The target was an Smr domain-containing protein from the Terrabacteria group.

Target sequence, possibly a single domain of the protein: MRKLIDPFTVMLPHIDLHGETTMTIEYLIDSFIRDNIKLENAKVVIIHGKGSGALKNKTHEILKHNRNVSKYYIDSLNDGQTIVEINLTKL

Starting nanobody, numbered sequentially along the chain: QVQLQESGGGLVQAGGSLRLSCAASGSISSLGRLGWYRQAPGKQRELVAVILITTTLYADSVKGRFTISRDNAKNTVYLQMDSLRPEDTAVYYCNAAENIYSGDRYWGQGTQVTVSS

Folding the sequences together gives this model.
Amino acid sequence: MRKLIDPFTVMLPHIDLHGETTMTIEYLIDSFIRDNIKLENAKVVIIHGKGSGALKNKTHEILKHNRNVSKYYIDSLNDGQTIVEINLTKL
Amino acid sequence: QVQLQESGGGLVQAGGSLRLSCAASGSISSLGRLGWYRQAPGKQRELVAVILITTTLYADSVKGRFTISRDNAKNTVYLQMDSLRPEDTAVYYCNAAENIYSGDRYWGQGTQVTVSS
Repeated sequence: MRKLIDPFTVMLPHIDLHGETTMTIEYLIDSFIRDNIKLENAKVVIIHGKGSGALKNKTHEILKHNRNVSKYYIDSLNDGQTIVEINLTKL
Repeated sequence: QVQLQESGGGLVQAGGSLRLSCAASGSISSLGRLGWYRQAPGKQRELVAVILITTTLYADSVKGRFTISRDNAKNTVYLQMDSLRPEDTAVYYCNAAENIYSGDRYWGQGTQVTVSS
């Protein structure tokens, strides 16, 4: 069976952390997830870039400890961004 | 597009105070990000203070000494700098963005702050 391809995956809500520091991104990511819970968006994108990996690593640390995140993974087609699935059924 | 212009820099003795101003060409009330960065000679530009919607964040090196604020009626962002140290010597840049999650950022031309011992 072929899996269905979701043509709207590239139009997901996103945050761009380019130019941020590890000091600001925890607030920004938490705020972004909270806003998208209010909007009932279960899947979002965090753009952190490739660089040294510092923003990526900090992003994943924050996501790991956020109780509203059910899973997250690097986009296989663009490793400068992380796909995040949000648990809308838990408060 | 917002244009930003800093003022209030100058020479000050260690332990002294300065207040920087950043005047915007348009309304700042709808801007999601307002901040101050600084760059010392030979160093990378670093964040000093930022207002993200209603939340303020400070670099550890300035906490307790610097205060960022905004006056929407005057379309101006301020940085009150107290207990200044020689290591605070830098060009200070004002920064703004319309959306805290994405989009372009706008920068001022910078104002020099020099703290003498």

Nothing here was measured: all structures and outcomes are computed predictions.

## Round 1: T56I

The binder's T56, in CDR2, had no steady contact with the target. Under T56I, predicted affinity went up, and this variant became the reference, the best design so far, against which later swaps were judged. I56 made no steady contact either. The binder shifted its position on the target, but the contacts did not explain the gain.

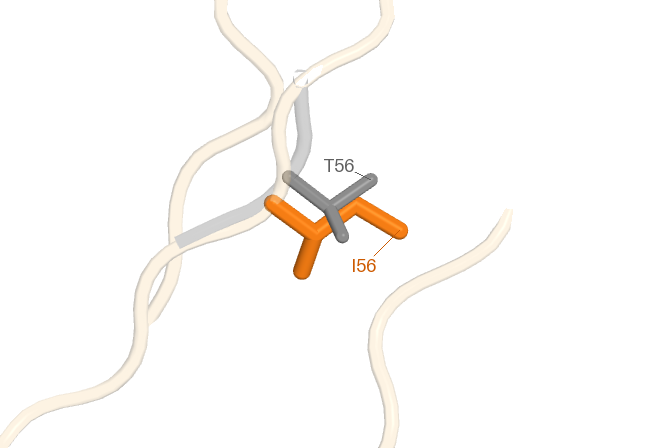
T56I is shown with the old side chain gray and the new one orange; target residues are blue in these close-ups, though none is near enough to appear here. Throughout, dashed lines are the polar contacts of just the one model drawn; the text follows the consensus of the predictions, so the two can differ.

## Round 2: V50H/A59L

In CDR2, V50 grazed the target's T24 and A59 grazed its M23. The V50H/A59L variant was predicted to be a far weaker binder than the reference, with no reliable placement on the target. Both swaps added bulk where there may have been little room, though their effects could not be separated.

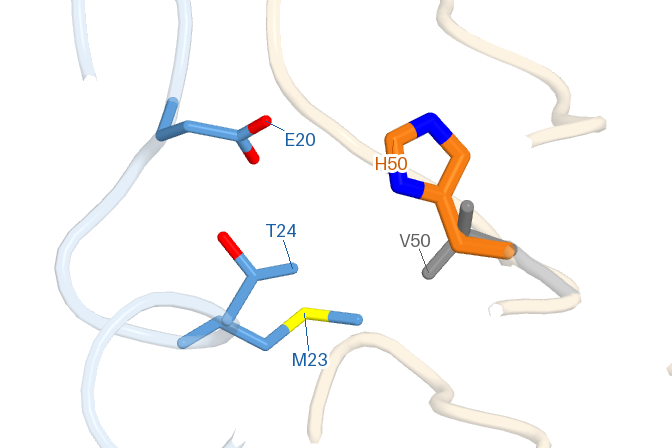
V50H is overlaid on the earlier design's pose, beside target E20, M23 and T24.

## Round 3: L52E/L57S

These two CDR2 leucines lay against a target helix, L52 on Y27 and L28, and L57 on T24. The sequence containing L52E/L57S was modelled as binding much more loosely, and its position became uncertain. Leucine shields such a surface from water, whereas a charged glutamate and a small polar serine would probably cover it poorly.

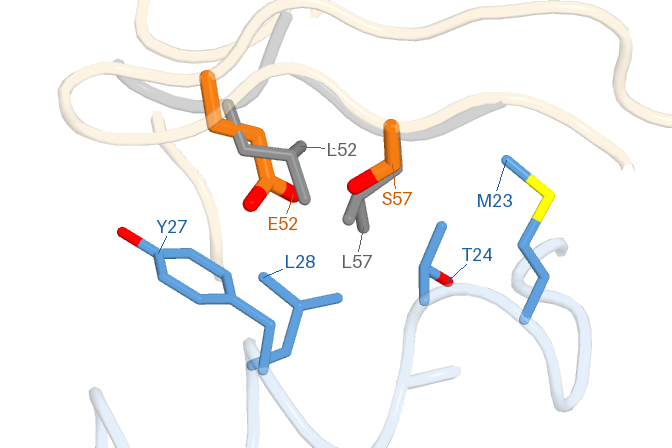
L52E/L57S is overlaid on the earlier design's pose, with target M23, T24, Y27 and L28.

## Round 4: L57W

Here only L57, resting on the target's T24, was changed. Adding L57W was expected to make binding much weaker. No dependable complex emerged. Tryptophan is hydrophobic too, so the likely problem was fitting its broad, rigid rings into a space that suited leucine.

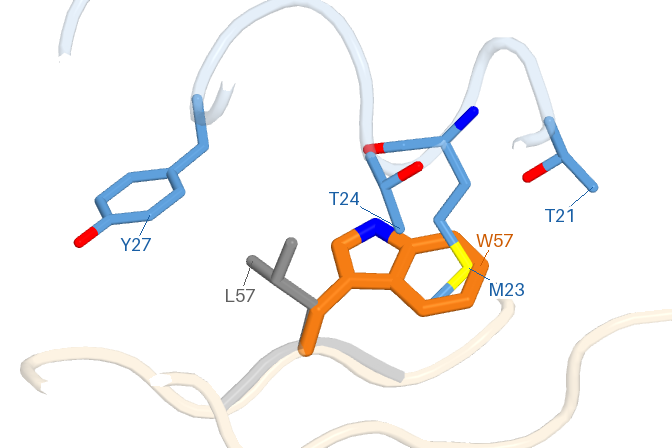
L57W is overlaid on the earlier design's pose, near target T21, M23, T24 and Y27.

## Round 5: I100L/Y101N

In CDR3, I100 leaned on the target's L28. Y101 nestled against target I15, S31, F32 and D35, and hydrogen-bonded to the side chains of S31 and D35 and the backbone of S31 and F32. Its own backbone also paired with that of D16, in a target strand.

I100L/Y101N came out far behind the reference in the prediction, without a convincing pose. Losing so well connected a tyrosine seemed the likelier cause, although I100L was never tried alone.

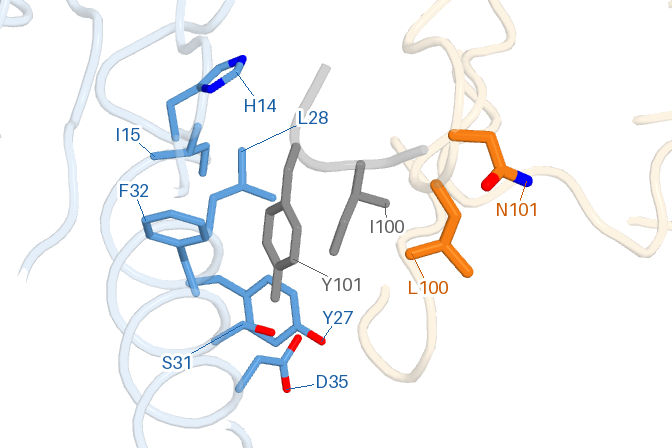
I100L/Y101N is overlaid on the earlier design's pose, among target H14, I15, Y27, L28, S31, F32 and D35.

## Round 6: Y101I

This swap put isoleucine in place of the tyrosine that bridged the target's strand and helix. Under Y101I, computed affinity fell sharply, and the binder could not be placed with confidence. Hydrophobic character alone was apparently insufficient: isoleucine has neither tyrosine's reach and flat ring nor its hydrogen-bonding hydroxyl.

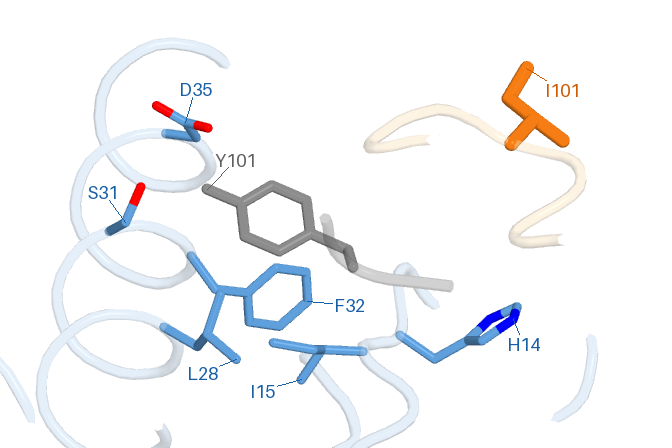
Y101I is overlaid on the earlier design's pose, among target H14, I15, L28, S31, F32 and D35.

## Round 7: T55V/G103W

T55, in CDR2, touched and hydrogen-bonded to the target's Y27, while G103, in CDR3, brushed D16. Set against the reference, T55V/G103W was a weaker predicted binder.

V55 still touched Y27 but had no hydroxyl for the hydrogen bond. W103 lay against target H18, G19 and E20 and hydrogen-bonded to the H18 backbone. Meanwhile, the binder's Y101 lost its backbone bond to D16 and its packing against D35. The new contacts may have come at the cost of more valuable ones, though either swap could have contributed.

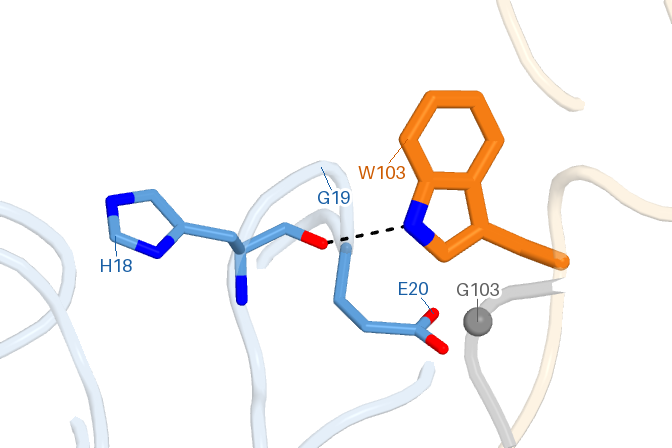
G103W is shown beside target H18, G19 and E20, with the old binder overlaid on the new pose.

## Round 8: Y58V/Y101W

Y58, in CDR2, only skimmed the target's M23, while Y101 was seated among I15, S31, F32 and D35. The sequence containing Y58V/Y101W bound far more loosely in the model, with no trustworthy pose. Tryptophan kept position 101 aromatic, but its larger shape and missing hydroxyl may have spoiled the fit. A contribution from Y58V could not be excluded.

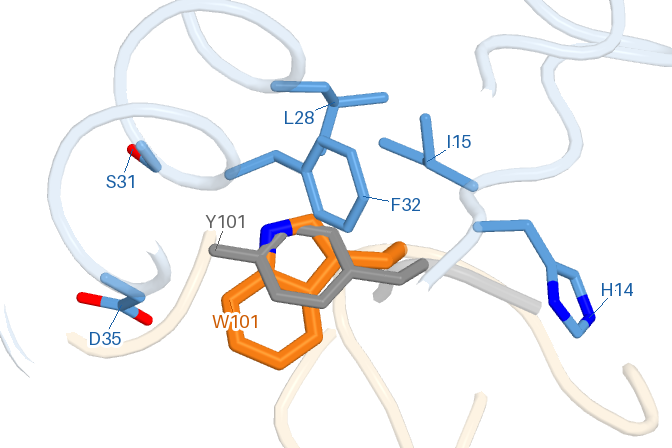
Y101W is shown with target H14, I15, L28, S31, F32 and D35.

## Round 9: L52I/L57D

L52 covered the target's Y27 and L28, and L57 covered T24. Adding L52I/L57D was predicted to weaken binding greatly. The docking again became uncertain. Aspartate is costly to withdraw from water without a partner for its charge, and isoleucine branches closer to the backbone than leucine, so either could have disturbed the packing.

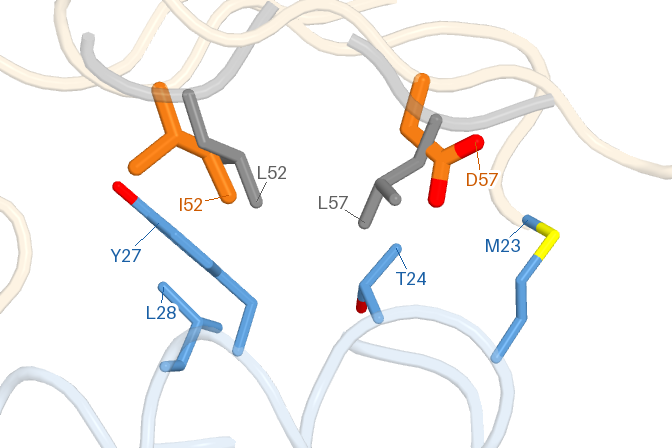
L52I/L57D is shown with target M23, T24, Y27 and L28.

## Round 10: V50M

V50, with its light touch on the target's T24, was now swapped alone. V50M finished far behind the reference in predicted binding and had no well-defined pose. As with histidine in round 2, a longer side chain may have crowded the interface or the binder's own neighboring residues. A faint contact did not necessarily mean spare room.

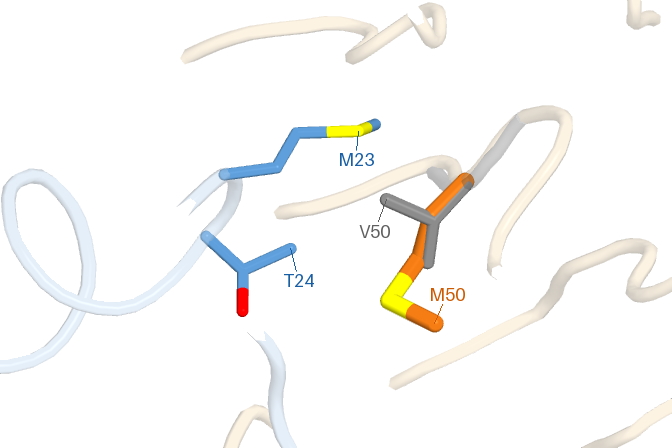
V50M is overlaid on the earlier design's pose, beside target M23 and T24.

## Round 11: G103F

G103 had no side chain and only a glancing contact with the target's D16. Under G103F, predicted affinity went down. F103 settled against D16 and E20, but Y101 again lost its backbone bond to D16. Both large aromatics tried at 103 came with this loss, suggesting that a bulky ring there pulled CDR3 away from the target strand.

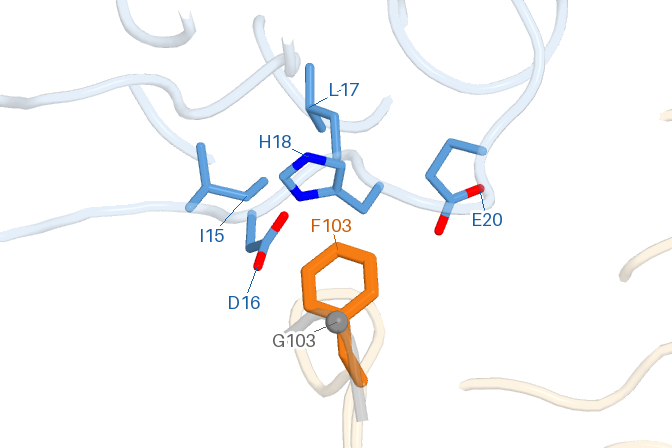
G103F is shown with target I15, D16, L17, H18 and E20.

## Round 12: I53R

I53, in CDR2, had no lasting contact with the target. The I53R variant was predicted to be a stronger binder and became the reference, now carrying I53R/T56I. R53 formed a salt bridge with the target's D35. Arginine's length and positive charge probably let it reach an acidic group that isoleucine could not use, and it did so without displacing existing contacts.

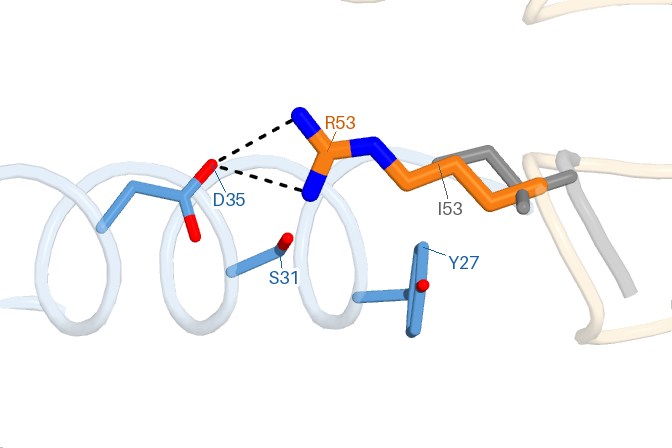
I53R is shown with target Y27, S31 and D35.

## Round 13: R33Y/Y101S

R33, in CDR1, formed a salt bridge with E20 in a target loop, and Y101 still joined strand to helix. The sequence containing R33Y/Y101S was computed to bind much more loosely. It had no credible pose. One swap removed a positive charge and the other a large packing surface, so both were plausible causes.

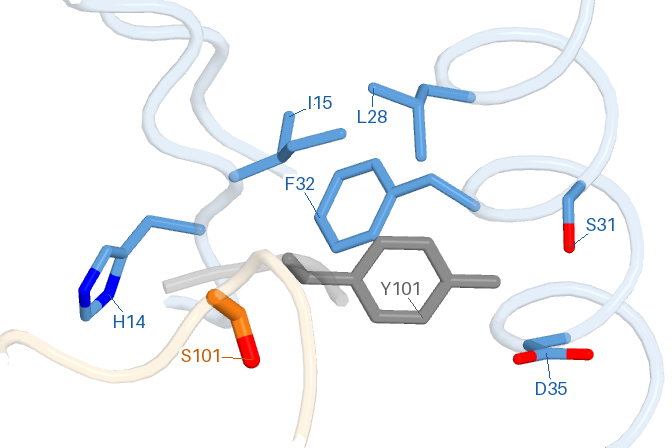
Y101S is overlaid on the earlier design's pose, among target H14, I15, L28, S31, F32 and D35.

## Round 14: Y101N

This swap from round 5 was tried alone, replacing the tyrosine held by target I15, D16, S31, F32 and D35. Adding Y101N was expected to make binding far weaker. In an uncertain pose, N101 kept only the contact with I15. Asparagine can form hydrogen bonds but was presumably too short to span the site, and this swap by itself sufficed for a large drop.

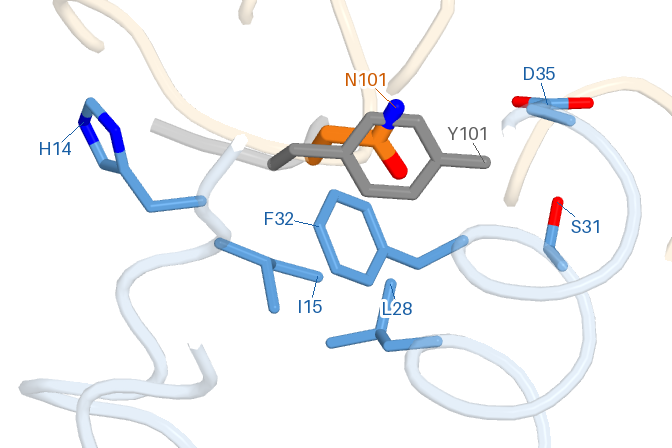
Y101N is shown with target H14, I15, L28, S31, F32 and D35.

## Round 15: Y58L

Y58 lay at the margin of the interface, just reaching the target's M23. Y58L came out about level with the reference in predicted binding and was not kept. L58 touched M23 just as lightly, so the aromatic ring seemed dispensable here. That also made Y101W the stronger suspect in round 8, although valine at 58 was never tried alone.

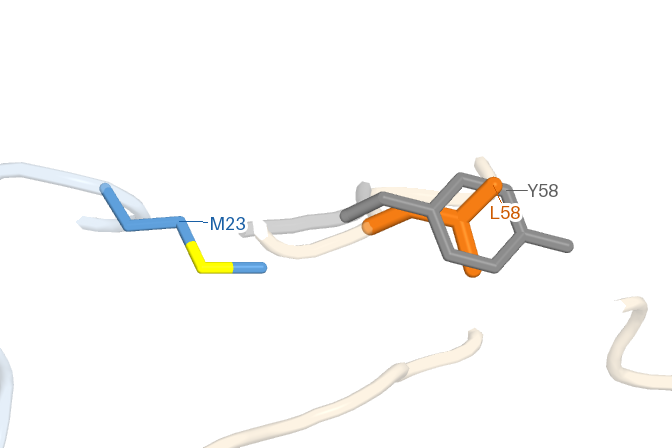
Y58L is shown beside target M23.

## Round 16: S102T/G103N

In the reference, S102 of CDR3 brushed the target's H14 and D16, and G103 had no steady contact. Under S102T/G103N, predicted affinity rose, and both swaps were kept.

T102 grazed only D16, while N103 lay against it. Unlike the aromatics at 103, this pair left Y101's backbone bond to D16 intact, perhaps because compact polar side chains fitted beside the acidic residue. In CDR2, a hydrogen bond to target Y27 from the L52 backbone replaced the one from T55. The credit could not be assigned to a single change.

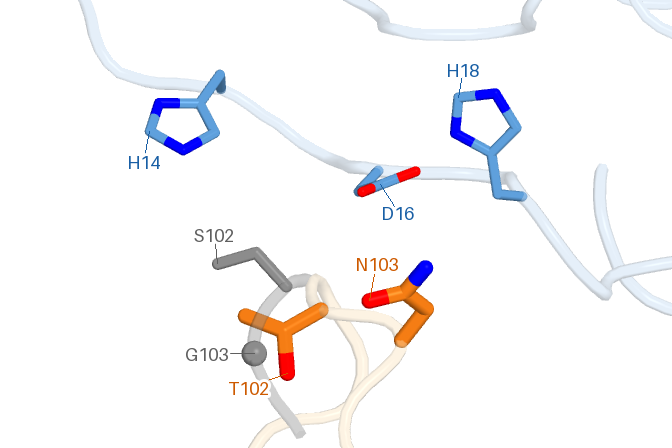
S102T/G103N is shown with target H14, D16 and H18.

## What this target wants

The best design carried I53R/T56I/S102T/G103N. It had a confidently modelled interface and was predicted to bind far better than the starting nanobody.

Final sequence: QVQLQESGGGLVQAGGSLRLSCAASGSISSLGRLGWYRQAPGKQRELVAVILRTTILYADSVKGRFTISRDNAKNTVYLQMDSLRPEDTAVYYCNAAENIYTNDRYWGQGTQVTVSS

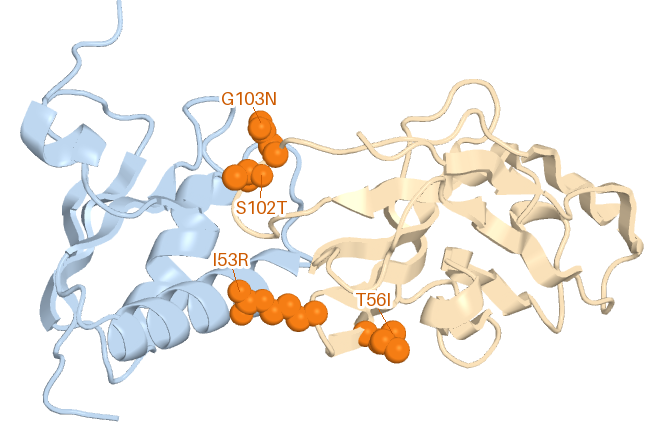
The final complex is shown with the target pale blue, the binder pale orange and the side chains that differ from the start as orange spheres.

Above all, the predictions favored tyrosine at binder position 101, with its ring among target I15, S31, F32 and D35, its hydrogen bonds to the helix, and its backbone paired with D16. Every variant that replaced it fared far worse. Nearby, they favored the compact polar pair T102 and N103 over large aromatics at 103.

Along the target's T24, Y27 and L28, the favored design used medium-sized hydrophobic side chains at L52, L57 and I100. T55 also rested on Y27, and framework L47 on M23. Variants that put charged, small polar or oversized residues in place of the CDR2 leucines did poorly, as did those enlarging V50. Position 58 tolerated leucine, and I56 helped for reasons the contacts did not reveal.

Around this core, the predictions favored positive charges facing the target's acidic residues: R33 and R105 at E20, and R53 at D35. Only R53 was shown to help by a single swap. Extra contacts were favored when they left the existing ones around Y101 in place.